# Substitutions in a nanobody modelled against TsaE

Target, tRNA threonylcarbamoyladenosine biosynthesis protein TsaE (unclassified Elusimicrobiota): MKTFISKSAENTIKIGLAIAKNIKNRDIICLIGPLGAGKTVLAQSICKGLKVKDFVNSPSYKIVNQYNGKYPVYHIDLYRLNSVKEIDELGLDDYIYDEGITIIEWADKLEKKNLPKKRIEIKIEIKSENERYIKWQRY

Starting nanobody: QVQLVESGGGLVQPRGSLRLSCAASGFTSRILSISWYRQAPGKEREMVSTIFGKSTLTNYSDSVKGRFTISRDNAKNTVYLHMNSLKPEDTAVYYCNAQYKYSQPWGQGTQVTVSS

Here is the predicted structure of the unmutated complex.
Amino acid sequence: MKTFISKSAENTIKIGLAIAKNIKNRDIICLIGPLGAGKTVLAQSICKGLKVKDFVNSPSYKIVNQYNGKYPVYHIDLYRLNSVKEIDELGLDDYIYDEGITIIEWADKLEKKNLPKKRIEIKIEIKSENERYIKWQRY
Amino acid sequence: QVQLVESGGGLVQPRGSLRLSCAASGFTSRILSISWYRQAPGKEREMVSTIFGKSTLTNYSDSVKGRFTISRDNAKNTVYLHMNSLKPEDTAVYYCNAQYKYSQPWGQGTQVTVSS
């Protein structure tokens, strides 16, 4: 497990670029943290490091955005899904067990049985208004 | 190598109904989702509704929720947008779009005009 301290949005971007250097094809990135922690900023910087040229924003009610970098990138936001049934109906397996990179925001909404065993888990903790701890671990 | 063709657009009176069709051809088994988008004059293209390819999950923008319904006929490889309680603000070119593995193909669009 690696821990980074971020004191600005610019720091978070640099951390995301560094994390992206460790991402391989078929990796699943699980972003976990409270609202306003910087999950989307981190997702944007990871996508930049993966050579995505598209404008990266929160999927919102689209639930899944698809970008093209070195490989396809599926950017999934589970915020709007509030039940196990809705998550099952999304068909997450079609994204996570295939070619490309999958980035899942609000991945803590997945039940343990549905959480991919092989994943990169990134937890963002708000320590103060301008300070975040970003902890990441490959499983 | 997926092609999408929209149809069913036209002129309709306010509070009227219309059904749009998005017919898919090619390697349709690899489609992950189909969405309807619309673009009104002078506005950015916006998502209207999505149906996910292997499940029953559907999603709607707030502006159309409760009035529009998306559905799928797998035998015809066709996705429908059932539009009810139409308003002049729904006037736009409607496009279907697929999330298809390595690309996101678009249809050519179909015009919907709701007269005021």
């Amino acid at each position: 497990m690696k821990t980074f301290i971020s004191k600005s949005a610019e720091n978070t971007i640099k951390i995301g670029l560094a994390i992206a250097k460790n991402i391989k094809n078929r990796d699943i990135i699980c972003l976990i943290g409270p609202l306003g922690a910087g999950k989307t900023v981190l997702a944007q910087s990871i996508c930049k490091g993966l050579k995505v040229k598209d404008f990266v924003n929160s999927p919102s009610y689209k639930i899944v955005n698809q970008y093209n970098g070195k490989y396809p990138v599926y950017h999934i936001d589970l915020y709007r899904l509030n039940s196990v049934k809705e998550i099952d109906e999304l068909g997450l397996d079609d994204y996570i067990y295939d070619e490309g990179i999958t980035i899942i925001e609000w991945a803590d909404k997945l039940e343990k049985k549905n959480l991919p065993k092989k994943r990169i888990e990134i937890k963002i903790e708000i320590k103060s208004e301008n300070e975040r701890y970003i902890k990441w671990q490959r499983y | 190598q997926v092609q999408l063709v929209e149809s069913g657009g036209g002129l309709v009176q306010p509070r009227g109904s219309l059904r749009l069709s998005c017919a898919a051809s090619g390697f349709t088994s690899r489609i992950l989702s189909i969405s309807w988008y619309r673009q009104a004059p002078g506005k950015e293209r916006e998502m209207v509704s999505t149906i996910f390819g292997k499940s029953t999950l559907t999603n709607y923008s707030d502006s159309v929720k409760g009035r529009f319904t998306i559905s799928r006929d797998n035998a015809k490889n066709t996705v429908y947008l059932h539009m009810n309680s139409l308003k002049p603000e729904d006037t736009a070119v409607y496009y279907c779009n697929a999330q298809y593995k390595y690309s996101q193909p678009w249809g050519q669009g179909t015009q919907v005009t709701v007269s005021s």

The site combined hydrophobic target residues (Ile63, Val64, Tyr74, Leu90, Tyr95) with acidic ones (Glu89, Asp94, Asp98) and exposed backbone between Tyr61 and Gln66. Numbering is sequential along each chain rather than antibody-specific. All binding outcomes rest on predicted structures, and nothing was measured. Each round modified the incumbent, the best design so far.

## Round 1

With F52N, K54H and S103F, the modelled complex seemed far more loosely bound, and the incumbent stayed. No reliable pose emerged. CDR2 Phe52 had rested against target Ile63, Val64 and Leu90, a hydrophobic patch that small, polar asparagine would probably cover poorly.

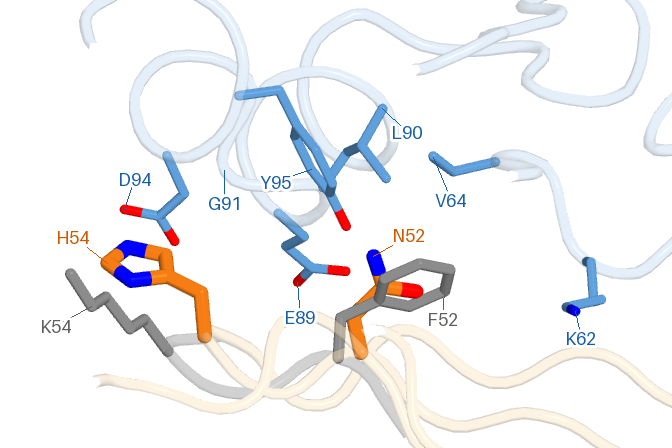
F52N and K54H near target Val64, Leu90 and Asp94, with old side chains gray, new ones orange and target residues blue. In every panel, a dashed line is a polar contact in that particular model; the text follows the consensus of the predictions, so the two can differ.

## Round 2

For F52W and Q99E, predicted binding was greatly weakened, and the pair was discarded. The variant could not be placed confidently. Tryptophan may have crowded the Phe52 site, or glutamate may have disrupted CDR3 Gln99's hydrogen bond to the target Val64 backbone.

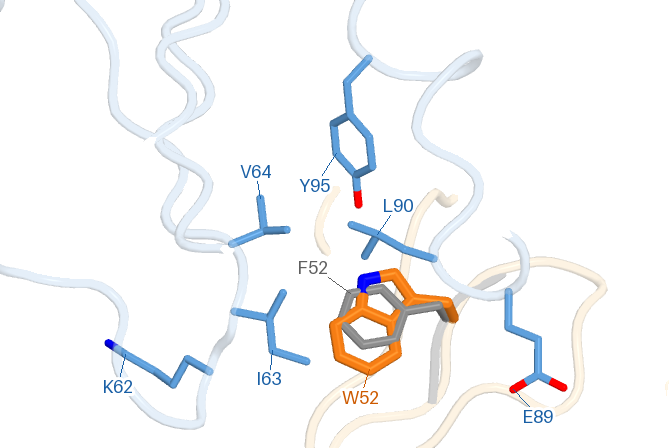
F52W, laid onto the earlier design's pose, near target Ile63, Val64 and Leu90.

## Round 3

T56Y and K101S were predicted to weaken binding sharply and were rejected. The pose was again uncertain. CDR2 Thr56 had hydrogen-bonded to target Glu89, and CDR3 Lys101 had formed a salt bridge with target Asp98; either loss could have mattered.

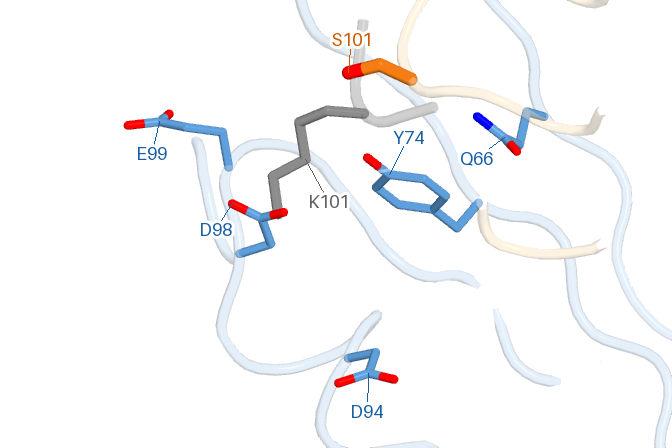
K101S near target Tyr74, Asp94 and Asp98.

## Round 4

The F52Y, Q104E variant was predicted to bind more avidly and became the incumbent. Tyr52 kept phenylalanine's packing and added a hydrogen bond to the target Ile63 backbone. CDR3 Glu104 still touched target Gln66 but lost glutamine's backbone hydrogen bond. The added hydroxyl plausibly helped, although neither substitution was tested alone.

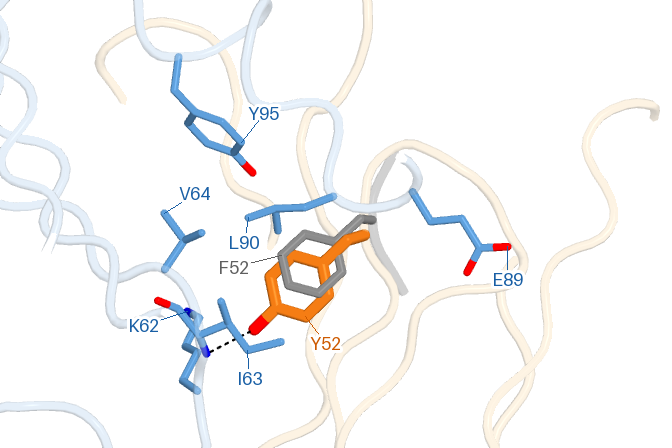
F52Y near target Ile63, Val64 and Leu90.

## Round 5

For N59V, Q99M and Y102F, binding was expected to rise, and all three were carried forward. CDR2 Val59 stayed against target Ile63, while CDR3 Met99 lay along target Val64, Asn65, Gln66 and Tyr74, and Phe102 remained on target Pro72. The replaced residues' hydrogen bonds, to the target Tyr61 and Val64 backbones and Asp98, disappeared. Nonpolar packing apparently outweighed them.

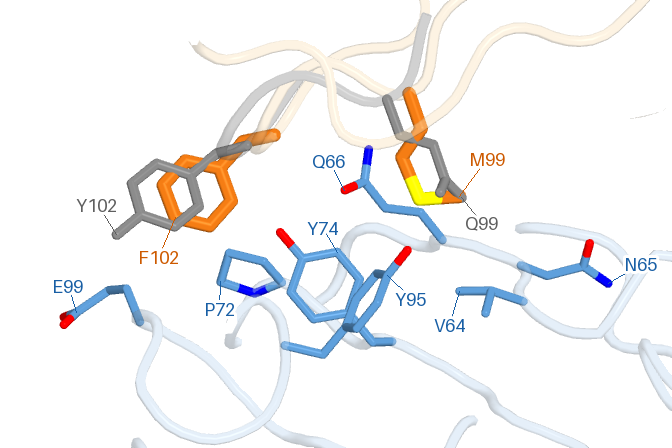
Y102F and Q99M near target Val64, Gln66, Pro72 and Tyr74.

## Round 6

The Y52M, V59D, S103K variant bound far worse in the prediction and was dropped. Tyr52, now hydrogen-bonded to the target Lys62 backbone, gave way to a methionine touching only Leu90. Asp59 left target Ile63 and paired with Arg80, while CDR3 Lys103 made a backbone hydrogen bond to target Gln66. These polar gains seemingly could not replace the lost packing.

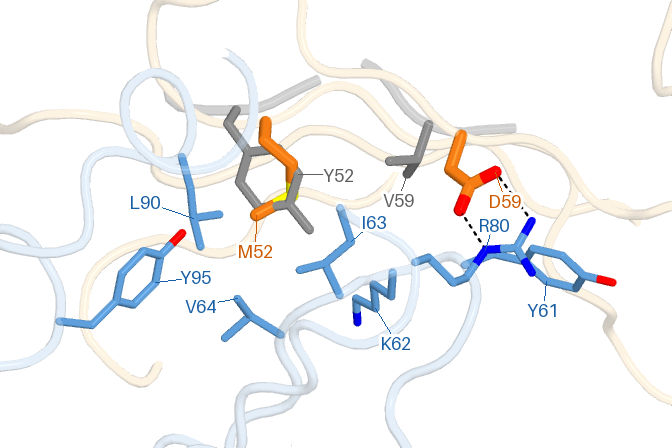
Y52M and V59D near target Ile63, Arg80 and Leu90.

## Round 7

With S55H, Y100L and S103Y, the modelled complex seemed more tightly bound, giving a new incumbent. CDR2 His55 traded serine's hydrogen bond to the target Glu89 backbone for packing on Glu89 and Gly91. In CDR3, the Leu100 backbone and Glu104 gained hydrogen bonds to target Gln66, which Tyr103 only grazed. Leucine may have helped by settling the loop, since Tyr100 had made no stable contact.

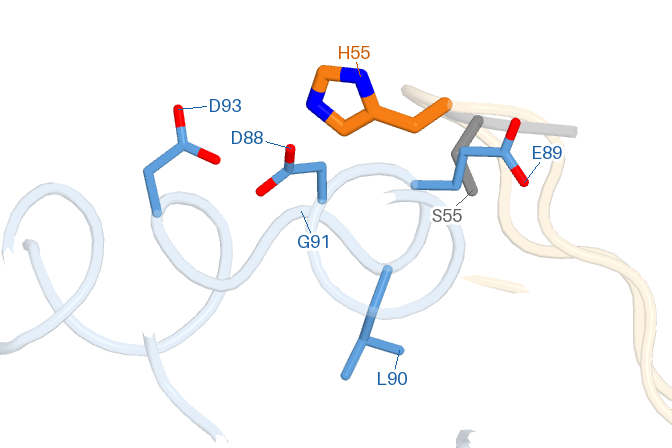
S55H near target Glu89 and Gly91.

## Round 8

For L57V, L100E and E104R, predicted binding was much weaker, and the incumbent stood. CDR2 Leu57 had spanned target Leu81, Glu86, Glu89 and Leu90; shorter valine reached only the last two. Glu100 lost the backbone hydrogen bond to target Gln66. Arg104 bonded to Gln66 but forfeited glutamate's salt bridge with target Lys62.

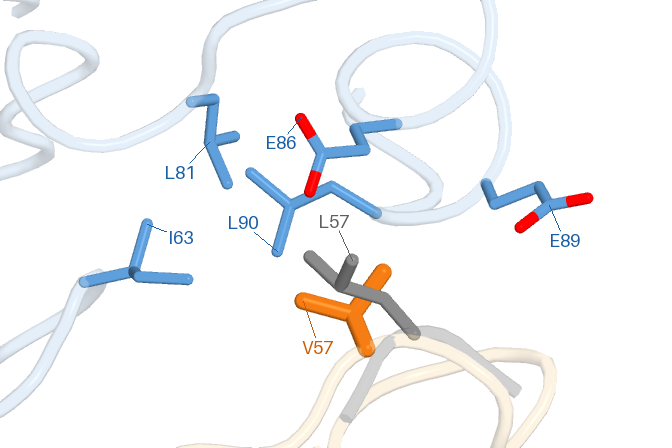
L57V near target Leu81, Glu86, Glu89 and Leu90.

## Round 9

L32A and K54L were predicted to weaken binding and were not retained. CDR1 Leu32 had touched target Tyr74, Asp94 and Tyr95, whereas alanine reached only Tyr95. CDR2 Lys54 had merely brushed target Asp94, and leucine made no lasting contact, so the truncation at 32 seemed the likelier cause. Glu104 also lost its salt bridge.

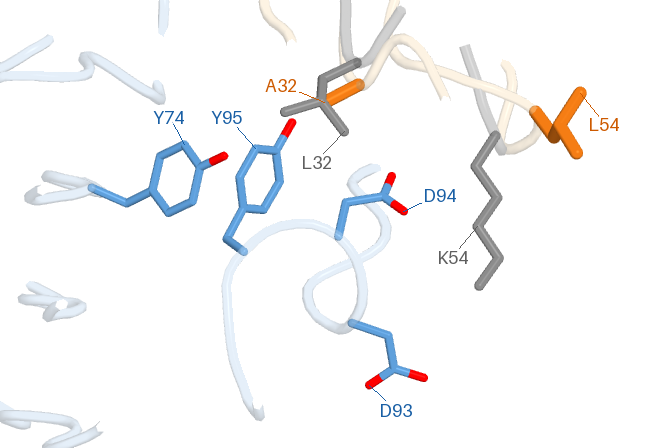
L32A and K54L near target Tyr74, Asp94 and Tyr95.

## Round 10

The Y52E, V59M, E104M variant was expected to bind far less avidly and was set aside. Glu52 hydrogen-bonded to target Tyr95 but lost Val64 and the Lys62 backbone, placing a charge beside hydrophobic Leu90. Met104 gave up the salt bridge to target Lys62. Met59's wider packing, on target Tyr61, Ile63 and Arg80, evidently did not compensate.

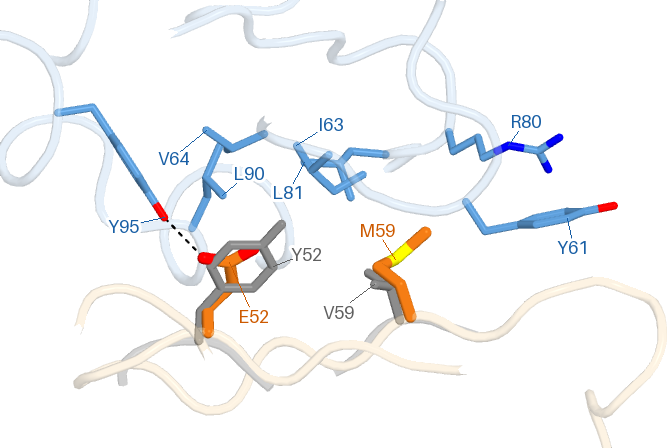
Y52E and V59M near target Ile63, Arg80, Leu90 and Tyr95.

## Round 11

For R30K, M99Q and F102G, binding was expected to fall, leaving the incumbent in place. CDR1 Lys30 preserved arginine's salt bridge with target Asp94. Gln99 exchanged methionine's packing for hydrogen bonds to target Tyr95 and the Val64 backbone, and Gly102 lost contact with target Pro72. Both changes suggested that CDR3 benefited from nonpolar bulk here.

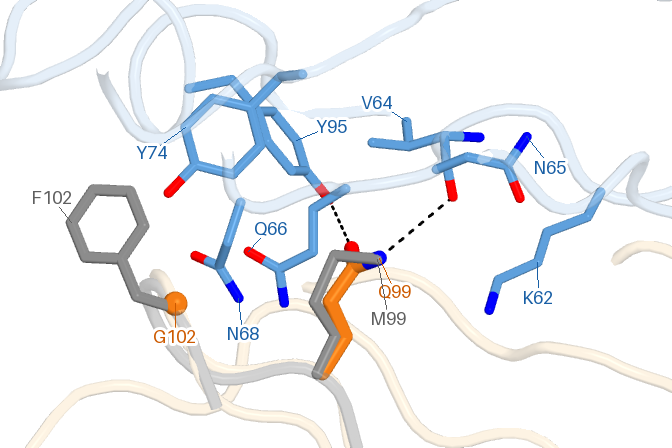
M99Q and F102G near target Val64, Gln66 and Tyr95.

## Round 12

The Y52I, L57G, N97T variant bound far worse in the prediction and was discarded. It had no dependable pose. CDR3 Asn97 had scarcely reached target Lys62, so the likelier cause was removing Tyr52 and Leu57, which both covered target Leu90.

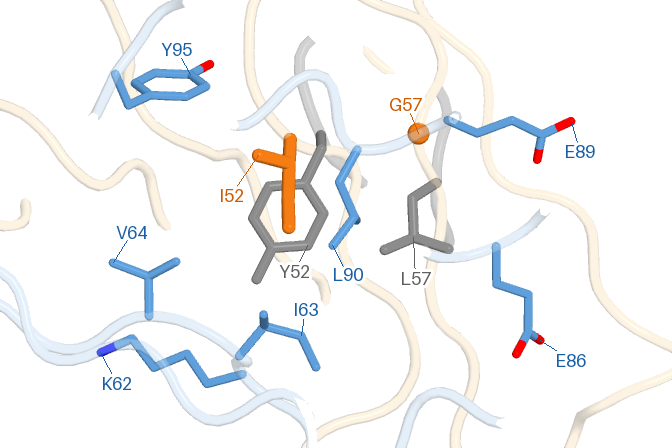
Y52I and L57G near target Val64, Glu89 and Leu90.

## Round 13

With Y52D and H55S, the modelled complex seemed far looser, and the incumbent remained. No pose was well defined. Earlier incumbents had tolerated Ser55, so suspicion fell on Asp52, a short, charged residue replacing the ring beside target Val64 and Leu90.

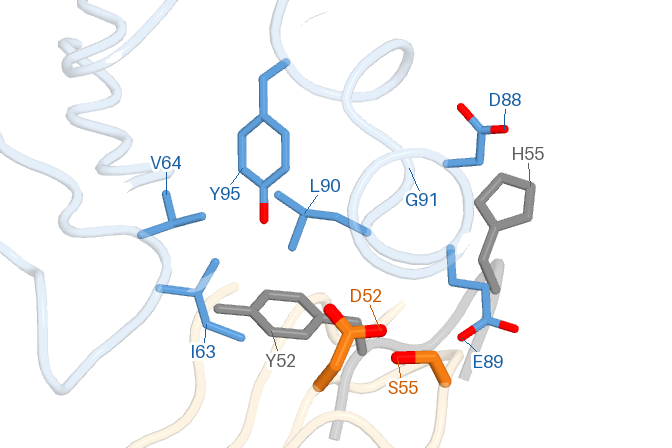
Y52D and H55S near target Val64, Glu89 and Leu90.

## Round 14

For L32R, V59L and K101H, predicted binding was weakened, and none was kept. Arg32 hydrogen-bonded to target Tyr74 and paired with Asp98, while His101 replaced lysine's salt bridge with hydrogen bonds to both. Leu59 touched target Lys62 as well as Ile63. Binder Arg30 lost its salt bridge, but with so many gains the contacts did not clearly explain the decline.

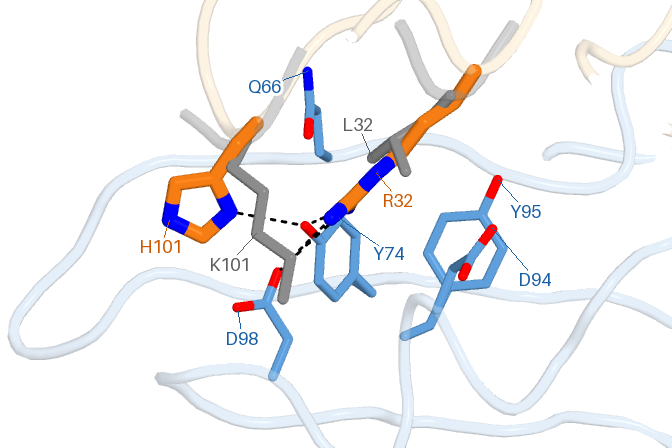
L32R and K101H near target Tyr74, Asp94 and Asp98.

## Round 15

S35Y, L57Q and Y103F were predicted to weaken binding greatly and were rejected. Polar Gln57 lost target Leu90. CDR1 Tyr35 packed against target Lys62, which serine had only grazed, and may have displaced framework Tyr37 and Met47, since both lost that residue. Phe103, like tyrosine, hardly met the target.

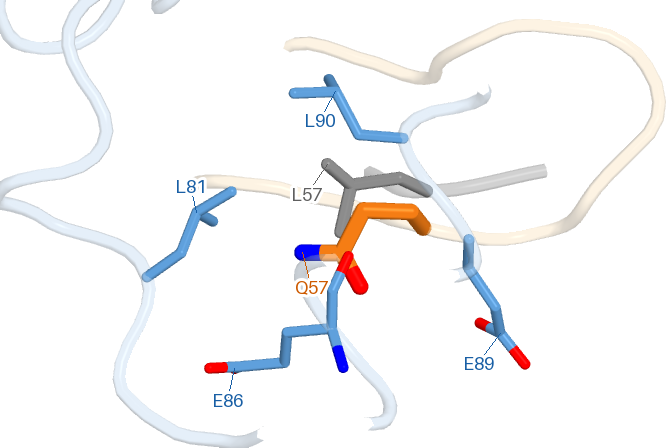
L57Q near target Leu81, Glu86, Glu89 and Leu90.

## Final design and target preferences

The round 7 design was best overall, carrying F52Y, S55H, N59V, Q99M, Y100L, Y102F, S103Y and Q104E. Its predicted binding far exceeded that of the start, with moderate confidence in the interface.

Final nanobody: QVQLVESGGGLVQPRGSLRLSCAASGFTSRILSISWYRQAPGKEREMVSTIYGKHTLTVYSDSVKGRFTISRDNAKNTVYLHMNSLKPEDTAVYYCNAMLKFYEPWGQGTQVTVSS

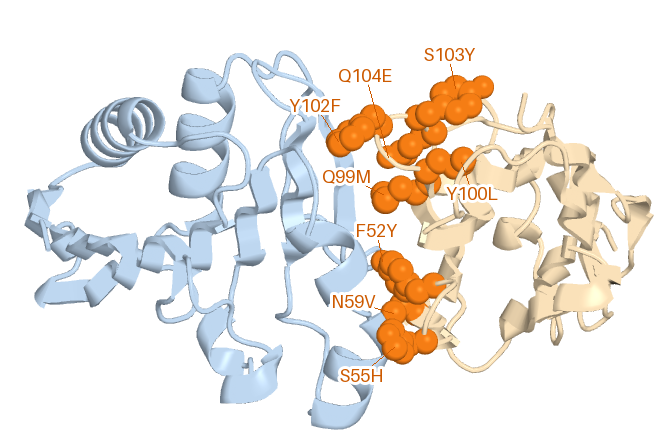
The final complex, with target pale blue, binder pale orange and side chains differing from the start as orange spheres.

Because substitutions always came in groups, individual preferences remained inferences. The predictions favored covering the target's Ile63, Val64 and Leu90 with binder Tyr52, Leu57 and Val59, with tyrosine also bonding to the target backbone. They favored further nonpolar packing from Leu32 on target Tyr74 and Tyr95, Met99 along target Val64 to Gln66, and Phe102 on target Pro72.

Around this core, the favored design bonded its CDR3 backbone to target Gln66 and matched charges: binder Arg30 and Lys101 to target Asp94 and Asp98, and binder Glu104 and Asp62 to target Lys62 and Arg80. The predictions argued against nonaromatic residues or possibly tryptophan at 52, shorter or polar residues at 32 and 57, bulk at 35, and trading core packing for additional polar contacts.